# Notebook: a minibinder against an adenylyltransferase from Mangrovimonas

Target, nicotinate-nucleotide adenylyltransferase from an unclassified Mangrovimonas (possibly one domain of it): MLRIIIKINHSIKKRTIMKKIIIGLMFIGLASQTYGQFDVGLHGIHLAPVEIKTINLNYAKKVIDRNAAIGIINLQKEVANFNLIASELYDEESKVFPLKFEYRHGKIFATFNQDGIILKSFEKFKDIALPSVVLNTVKKLYPNWSLRKTSYEVSYQLEEDVERIYYVQIVKDKQKKIISLDTSGREL

Starting minibinder, 92 residues: DEILDLDDEADDAVFDALMDAVKKDPSLVNYRFVIKVEDENGNLVPANKTGKKFSPAGDAEFSGDEKTVTIPLKDEDGNPAKLTIFFEKAED

In silico complex, binder last:
Amino acid sequence: MLRIIIKINHSIKKRTIMKKIIIGLMFIGLASQTYGQFDVGLHGIHLAPVEIKTINLNYAKKVIDRNAAIGIINLQKEVANFNLIASELYDEESKVFPLKFEYRHGKIFATFNQDGIILKSFEKFKDIALPSVVLNTVKKLYPNWSLRKTSYEVSYQLEEDVERIYYVQIVKDKQKKIISLDTSGREL
Amino acid sequence: DEILDLDDEADDAVFDALMDAVKKDPSLVNYRFVIKVEDENGNLVPANKTGKKFSPAGDAEFSGDEKTVTIPLKDEDGNPAKLTIFFEKAED
């Protein structure tokens, strides 16, 4: 059941003729009306997107680093704007909703409460571009090493500081190391 | 708080196991988790070393009493290993 959300991007991709706004309304349930966008359903009042806003603002403010690779930011924005209560995954008997969101280079595990607020997330992204400040530190501290693999991890919990860490695999000859850096490029 | 060099299938298994554990015990949302991998001899595989890639070798098992999830793994040579997710209170 939760695996259905994991493939949200995949389902949206199959319906690419649908605009982002239409896809969002489709999650609310009246897909035939918003999906088509053909007309002026009299009793189905078509509200402008003006009511759509970032549902999980605290999550978005804490986890999104503007310097991160765009794919990371895009997935985090999709998680922050996910409307659990309007989704088919919502039920009134469950107290928490552990969900997985993913795209080609990353996965986000996020647990929502009954109000659709994200309580906790753990996020892992692989094979992603490093911010310049991180890349520059690696080149400065390890100048004859080659970068091979990159990953980025985020740990978020409501009302706590976020942890955001880059892991970089570097190689020289037959030696391999994994180093860790924060988002400001400080080695940890 | 570190993830070893797991292949994509093993990463999926870890994320699925986290979701399933929280479904079975919702109080785990208030816990941190720590991941440890042991080789076939029970020795910890250091998280900061990159040797062999690990893939899943069996189903995840959740223990509510111990607040753990165990995932059987194998390395690239087929040697068994074990990943354990420990759910711990933050103030430990």
């Amino acid at each position: 059941m939760l695996r259905i959300i994991i493939k949200i991007n995949h389902s949206i991709k199959k319906r690419t003729i649908m605009k982002k706004i239409i896809i969002g309304l489709m999650f609310i349930g009246l897909a035939s009306q918003t999906y088509g966008q053909f007309d002026v359903g009299l009793h189905g009042i078509h509200l402008a997107p003006v009511e759509i806003k970032t549902i999980n603002l605290n999550y978005a403010k804490k986890v999104i680093d503007r310097n991160a690779a765009i794919g990371i930011i895009n997935l985090q924005k999709e998680v922050a704007n996910f409307n659990l209560i309007a989704s088919e995954l919502y039920d009134e008997e469950s107290k928490v909703f552990p969900l997985k969101f993913e795209y080609r280079h990353g996965k986000i595990f996020a647990t929502f409460n009954q109000d659709g607020i994200i309580l906790k997330s753990f996020e892992k992204f692989k094979d992603i571009a490093l911010p310049s400040v991180v890349l520059n530190t690696v080149k400065k501290l390890y100048p004859n090493w080659s970068l091979r693999k990159t990953s980025y991890e985020v740990s978020y919990q409501l009302e706590e500081d976020v942890e955001r860490i880059y892991y970089v695999q570097i190689v020289k000859d037959k030696q391999k190391k994994i180093i860790s850096l924060d988002t400001s490029g400080r080695e940890l | 708080d570190e993830i070893l060099d797991l292949d994509d299938e093993a990463d999926d298994a870890v994320f699925d196991a986290l979701m399933d554990a929280v479904k079975k015990d919702p109080s785990l949302v208030n816990y941190r988790f720590v991941i440890k991998v042991e080789d076939e001899n029970g020795n910890l595989v250091p998280a900061n070393k990159t040797g062999k890639k690990f893939s899943p070798a069996g189903d995840a098992e959740f223990s509510g009493d111990e607040k753990t999830v165990t995932i059987p793994l194998k390395d690239e040579d087929g040697n068994p290993a074990k990943l354990t997710i420990f759910f711990e209170k933050a103030e430990d």

Every structure and every gain, loss or tie in binding reported here was computed, not measured.

The site lay mostly on target strands. Lysines (Lys100, Lys107, Lys120, Lys124, Lys126, Lys149) gave it a strong positive character, while Pro98, Phe109, Leu119 and Phe122 offered greasy surface between them. In the starting model, the binder's first loop and helix 1 supplied acids facing the lysines: Asp5, Asp8, Asp11, Asp12 and Asp16. Phe15, Leu18, Met19 and Val22, also on helix 1, met the greasy surface. Each variant below was built on the incumbent, the best design up to that point.

## Variant 1

The substitutions were glutamate 2 to leucine, in the first loop, and lysine 23 to alanine, on helix 1. Predicted binding was stronger, and this variant became the incumbent.

Lys23 had rested against the target's Pro98; the shorter Ala23 only grazed Asn9 and Pro98. Position 2 had no steady contact before or after, but neighboring Ile3 gained a backbone hydrogen bond to Lys124. That bond may have helped, though the two substitutions cannot be separated.

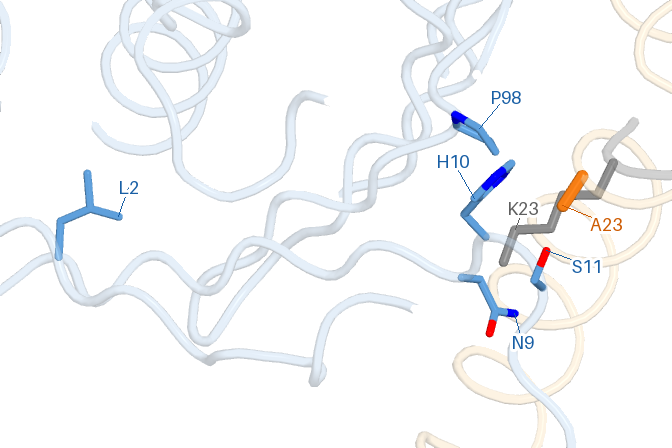
Lysine 23 to alanine, with the old side chain in gray, the new one in orange and target residues including Asn9 and Pro98 in blue. Dashes in these pictures mark polar contacts in a single prediction; only those that persist from model to model count as bonds in the text.

## Variant 2

Four substitutions came together: isoleucine 3 to methionine, phenylalanine 15 to leucine, alanine 47 to proline and lysine 53 to leucine. Computed binding went down sharply, and the incumbent stayed.

Phe15 had sat among the target's Lys100, Lys107, Ile108, Phe109, Phe122 and Lys124; Leu15 kept only Lys107 and Phe122. Met3 lost the backbone hydrogen bond to Lys124, and Val22 lost Pro98. Leu53 did remove a positive charge from near Lys149, without rescuing the variant. A likely contributor was the smaller, non-aromatic side chain at 15, but the set was not dissected.

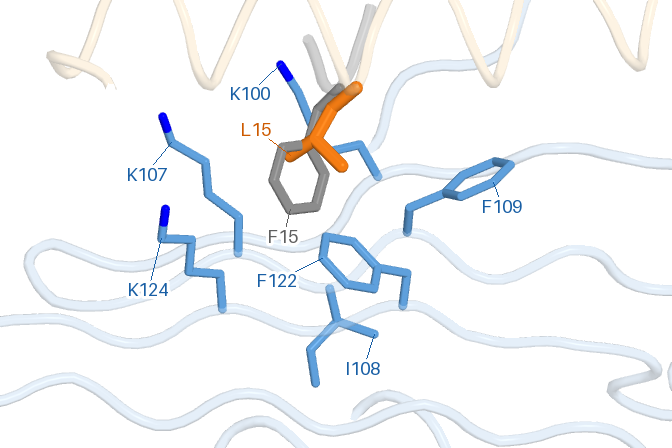
Phenylalanine 15 to leucine, near the target's Lys100, Lys107, Phe109, Phe122 and Lys124.

## Variant 3

Here aspartate 1 became serine, methionine 19 became proline, asparagine 30 became aspartate and lysine 49 became glutamate. The combination was predicted to be beneficial and was carried forward as the new incumbent.

At the start of the chain, Asp1 had only brushed the target's Tyr167, whereas Ser1 hydrogen-bonded to it and lay against it. Pro19, on helix 1, kept Pro98 and Phe109 but gave up Lys7, Leu99 and Lys100. Asp30 and Glu49 made only slight contact, with Lys120 and Ile178. Val29 gained Val96 and a backbone hydrogen bond to Lys120. The new contacts at Ser1 and Val29 plausibly outweighed those lost at 19, though no single substitution can be credited.

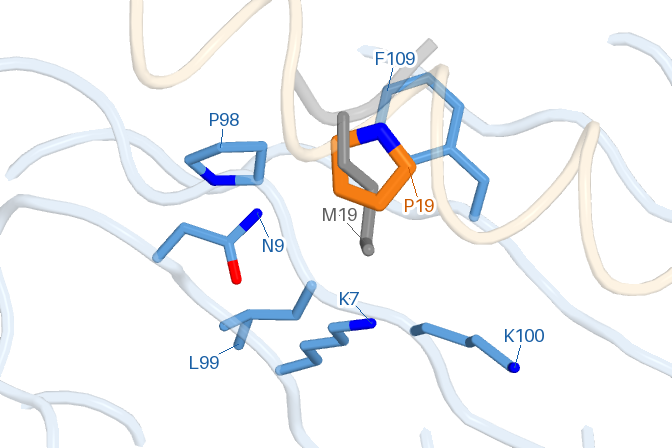
Methionine 19 to proline, near the target's Pro98, Lys100 and Phe109.

## Variant 4

Isoleucine 3 to proline and aspartate 7 to serine were both loop substitutions. Predicted affinity rose again, and the pair entered the incumbent.

Pro3 kept the backbone hydrogen bond to the target's Lys124, and Ser7 touched Lys126 as lightly as Asp7 had. Elsewhere, Asn48 settled against Ile178, Asp16 lost a salt bridge with Lys7, and Lys53 no longer sat close to the like-charged Lys149. These mixed changes do not clearly explain the gain.

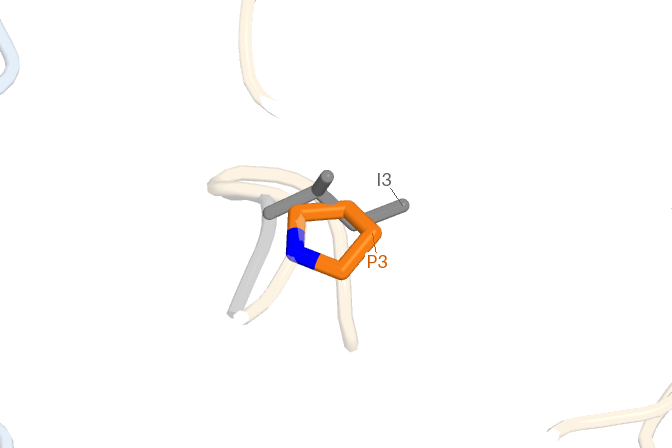
Isoleucine 3 to proline, with no target residue close enough to be drawn.

## Variant 5

Aspartate 59 to proline and glutamate 76 to aspartate, both in loops, were tried together. Predicted binding was essentially unchanged, so the incumbent was kept.

Neither position had a steady target contact before or after, which fits the flat result. Lys53 drifted back toward the target's Lys149, two positive charges near each other, with no visible penalty.

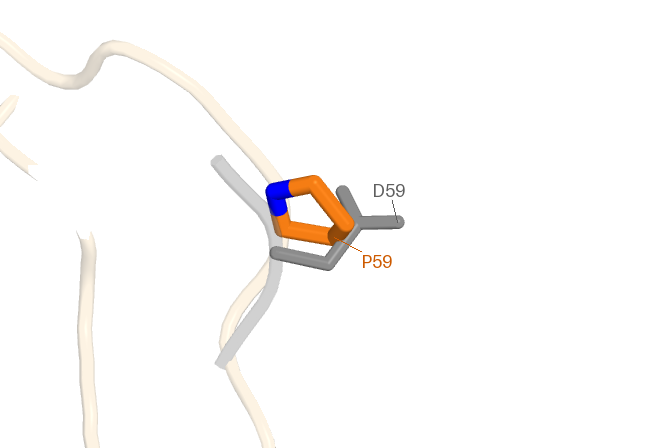
Aspartate 59 to proline, with no target residue close enough to be drawn.

## Variant 6

This variant combined aspartate 5 to glutamine, phenylalanine 15 to serine, arginine 32 to alanine and asparagine 48 to glutamate. It was predicted to be strongly deleterious, leaving the incumbent in place.

The model no longer placed the binder reliably, so its new contacts cannot be read. In the incumbent, Asp5 formed a salt bridge with the target's Lys149, Phe15 filled the area around Phe109 and Phe122, Asn48 lay against Ile178, and Arg32 scarcely met Lys120. Gln5 has no charge to pair with a lysine, and Ser15 is small and polar; either could have contributed.

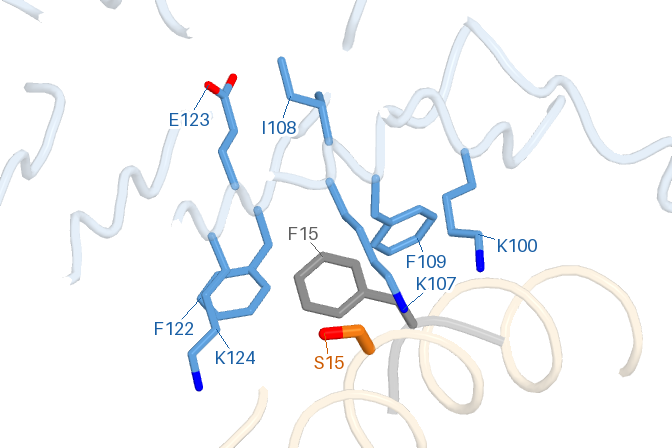
Phenylalanine 15 to serine, near the target's Lys100, Lys107, Phe109, Phe122 and Lys124.

## Variant 7

With phenylalanine 15 to tyrosine came aspartate 30 to isoleucine, on helix 2. Computed binding fell heavily, and the incumbent was retained.

Tyr15 still met the target's Lys107, Phe109, Phe122 and Lys124, and its side chain added a hydrogen bond to the backbone of Lys124. It lost Lys100, Ile108 and Glu123. Leu4 also came away from Ser151 and Gln169. Position 30 made only slight contact in either form, moving from Lys120 to Gln157. Perhaps the added polar group suited this largely greasy spot poorly, despite its new bond.

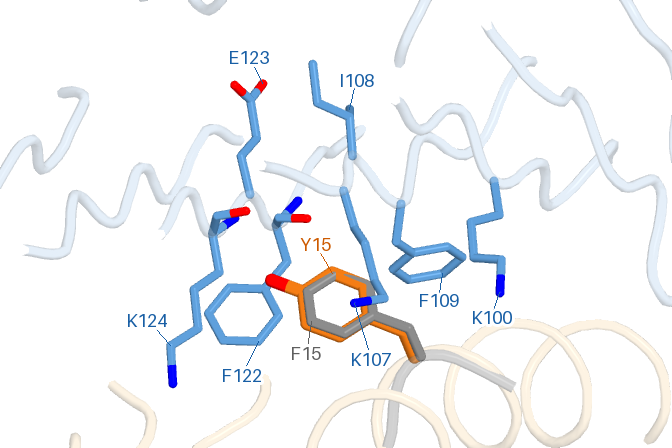
Phenylalanine 15 to tyrosine, near the target's Lys100, Ile108, Phe109, Phe122 and Lys124.

## Variant 8

Aspartate 8 to lysine, aspartate 16 to glutamate and valine 22 to glutamate altered helix 1, while phenylalanine 33 to tyrosine altered strand 1. Predicted binding was much weaker; the incumbent held.

No dependable placement remained to compare. Before, Asp8 and Asp16 had paired with the target's Lys126 and Lys100, Val22 had touched Pro98, and Phe33 had touched Phe122. Lys8 would bring positive charge to a positive patch, a probable liability, while Glu16 at least preserved the negative charge. The four effects remain entangled.

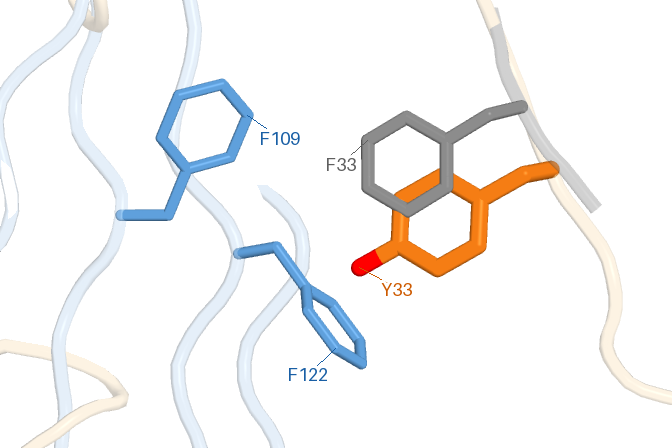
Phenylalanine 33 to tyrosine, laid onto the earlier design's pose, near the target's Phe109 and Phe122.

## Variant 9

Phenylalanine 86 to threonine, on strand 5, was paired with glutamate 91 to aspartate, near the chain's end. The pair was predicted to be neutral, and the incumbent did not change.

Both positions stayed clear of the target throughout, consistent with the result. Lys53 again approached Lys149 without apparent cost.

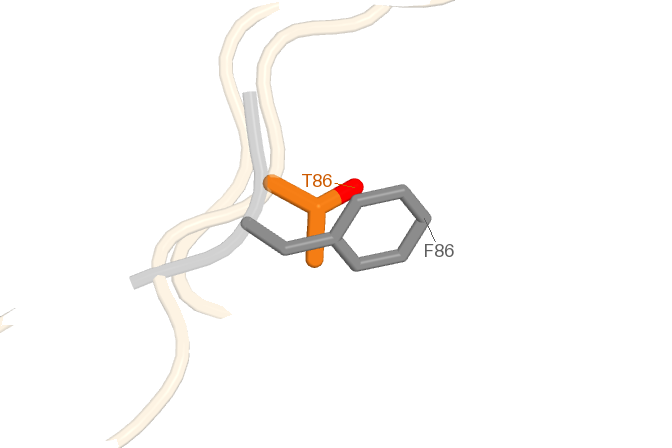
Phenylalanine 86 to threonine, with no target residue close enough to be drawn.

## Variant 10

Leucine 4 to valine and tyrosine 31 to asparagine were the next loop substitutions. Predicted affinity fell, though not drastically, and the incumbent remained.

Leu4 had reached the target's Lys149, Ser151, Gln169 and Ile178; the shorter Val4 met Tyr167 and Ile178 instead. Asn31 kept the backbone hydrogen bond to Lys120. Reduced reach at position 4 is therefore the likelier weakness, although a contribution from 31 cannot be excluded.

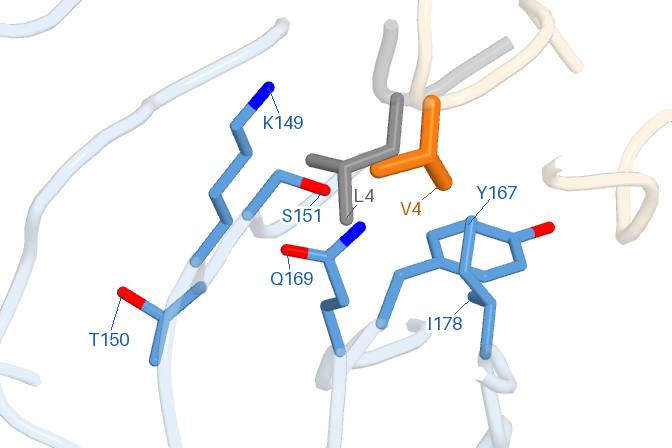
Leucine 4 to valine, near the target's Lys149, Ser151, Tyr167, Gln169 and Ile178.

## Variant 11

Serine 63 to aspartate and threonine 68 to lysine fell on strands 3 and 4. No meaningful change in binding was predicted, and the incumbent carried on.

Neither side chain had a steady contact with the target in either version. Adding one negative and one positive charge this far from the interface apparently mattered little.

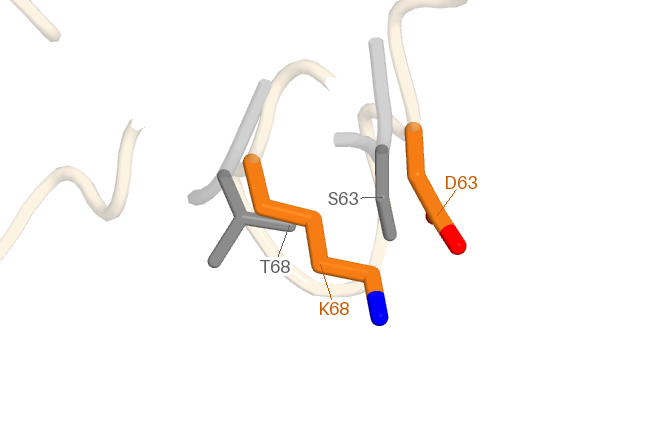
Serine 63 to aspartate and threonine 68 to lysine, with no target residue close enough to be drawn.

## Variant 12

Serine 1 to aspartate restored the starting residue there, and proline 19 to tyrosine placed an aromatic ring on helix 1. Predicted binding was greatly reduced, so the incumbent stood.

Asp1 kept its hydrogen bond and contact with the target's Tyr167 but lay near the like-charged Glu153 and Glu163. Tyr19 retained Pro98 and Phe109 and added Ile8. Several other contacts also appeared, so contact alone does not account for the drop; repulsion around Asp1 may be part of it.

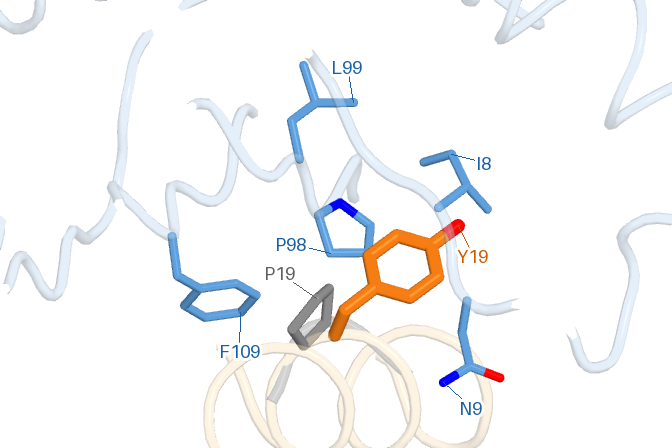
Proline 19 to tyrosine, near the target's Ile8, Pro98 and Phe109.

## Variant 13

Leucine 18 to threonine, on helix 1, was joined by threonine 50 to alanine, in a loop. The computed result was a large loss of binding, and the incumbent was left as it was.

The binder again had no reliable modelled position. Leu18 had lain against the target's Phe109, and Thr50 against Lys176, Lys177 and Ile178. Thr18 is smaller and more polar, a plausible handicap beside Phe109, but Ala50 also shortened a contacting side chain.

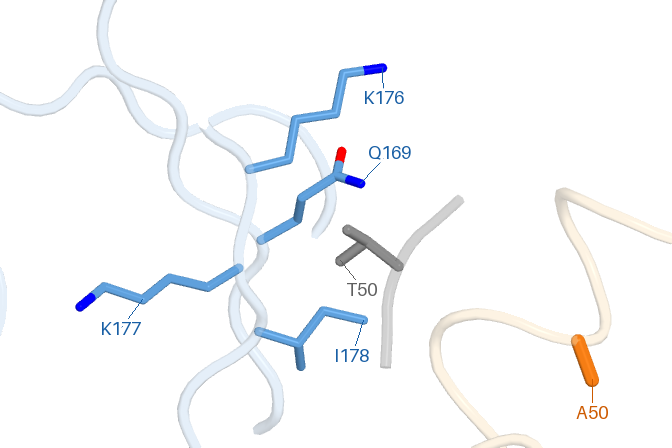
Threonine 50 to alanine, laid onto the earlier design's pose, near the target's Lys176, Lys177 and Ile178.

## Variant 14

Aspartate 5 to phenylalanine, leucine 6 to valine, leucine 28 to tryptophan and asparagine 48 to serine were combined. Predicted affinity dropped steeply; the incumbent was not replaced.

With no trustworthy placement, the new contacts are unknown. The incumbent had used Asp5 for a salt bridge with the target's Lys149, Leu6 for a backbone hydrogen bond to Lys126 and Asn48 for contact with Ile178; Leu28 barely met Lys120. Phe5 cannot supply the lost negative charge, one possible reason among several.

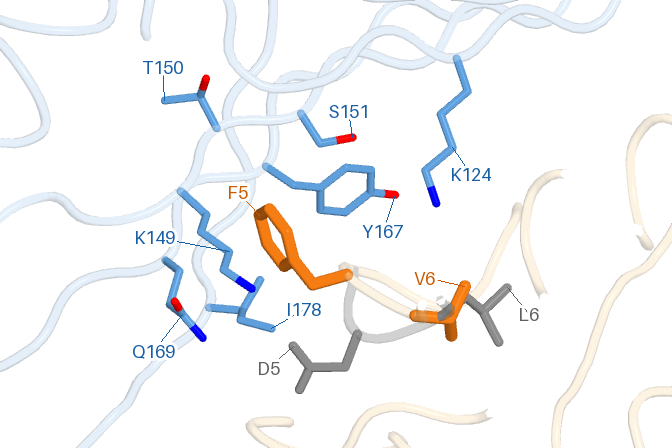
Aspartate 5 to phenylalanine and leucine 6 to valine, near the target's Lys124, Lys149, Ser151 and Ile178.

## Variant 15

Phenylalanine 15 to leucine returned, now with leucine 18 to isoleucine beside it on helix 1. Binding was predicted to be far weaker, and the incumbent was unchanged.

The binder's position was once more unreliable. Phe15 had spanned the target's lysines and the greasy surface of Phe109 and Phe122, and Leu18 had met Phe109. Ile18 is as greasy as leucine and similar in size, so the smaller, non-aromatic Leu15 is the more suspect change, though this was not isolated.

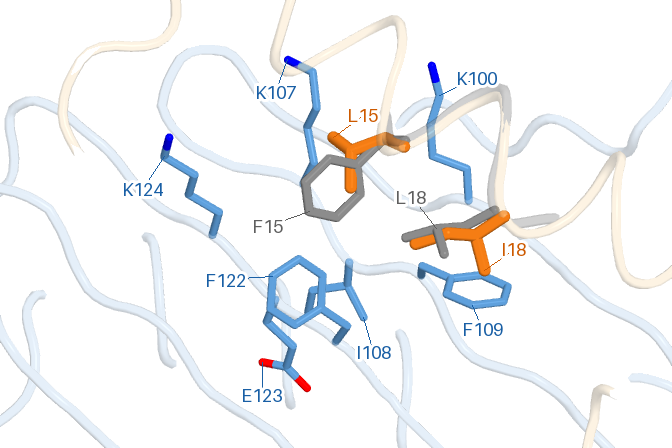
Phenylalanine 15 to leucine and leucine 18 to isoleucine, laid onto the earlier design's pose, near the target's Lys100, Phe109 and Phe122.

## The final design

The best design overall was variant 4, which combined the substitutions of variants 1, 3 and 4. Its predicted binding was far stronger than the starting design's.

Final minibinder: SLPLDLSDEADDAVFDALPDAVAKDPSLVDYRFVIKVEDENGNLVPANETGKKFSPAGDAEFSGDEKTVTIPLKDEDGNPAKLTIFFEKAED

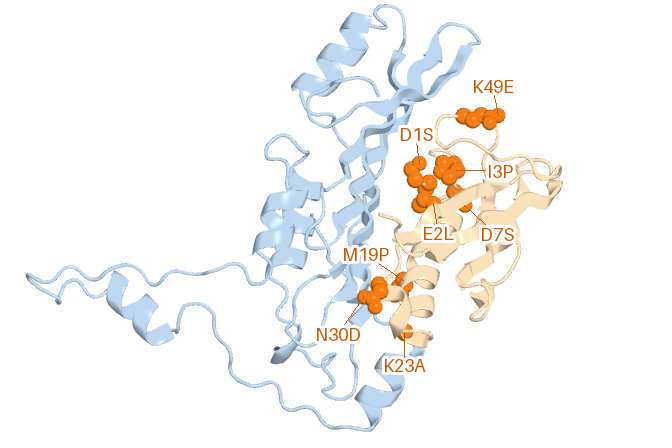
The whole final complex, with the target in pale blue, the binder in pale orange and the side chains that differ from the start as orange spheres.

## What this target wants from a binder

The predictions favored a greasy center on helix 1, ringed by acids. Phenylalanine at 15 was the best supported choice: leucine, serine and tyrosine all appeared in much weaker variants, always with other substitutions. Leu18 met Phe109 beside it, and both variants that changed it lost heavily, again in company.

Around that center, the modelled interface matched negative side chains to the target's lysines: Asp5 to Lys149, Asp8 to Lys126, Asp11 to Lys124 and Lys126, Asp12 to Lys107, and Asp16 to Lys100. Replacing Asp5 or Asp8 coincided with large losses, though never alone; Asp11 and Asp12 were not tested. Near Glu153 and Glu163 the preference seemed to reverse, with uncharged Ser1 favored over aspartate.

In the first loop, leucine at 4 appeared better than valine, and proline at 3 kept its backbone bond to Lys124. Proline at 19 and alanine at 23 belonged to improved variants, so large side chains were not needed there.

The predictions advise against trimming or adding polarity at Phe15, placing positive charge opposite the lysines, or placing acids near the target's glutamates. Positions 59, 63, 68, 76, 86 and 91, away from the interface, tolerated the substitutions tried and offered no predicted gain.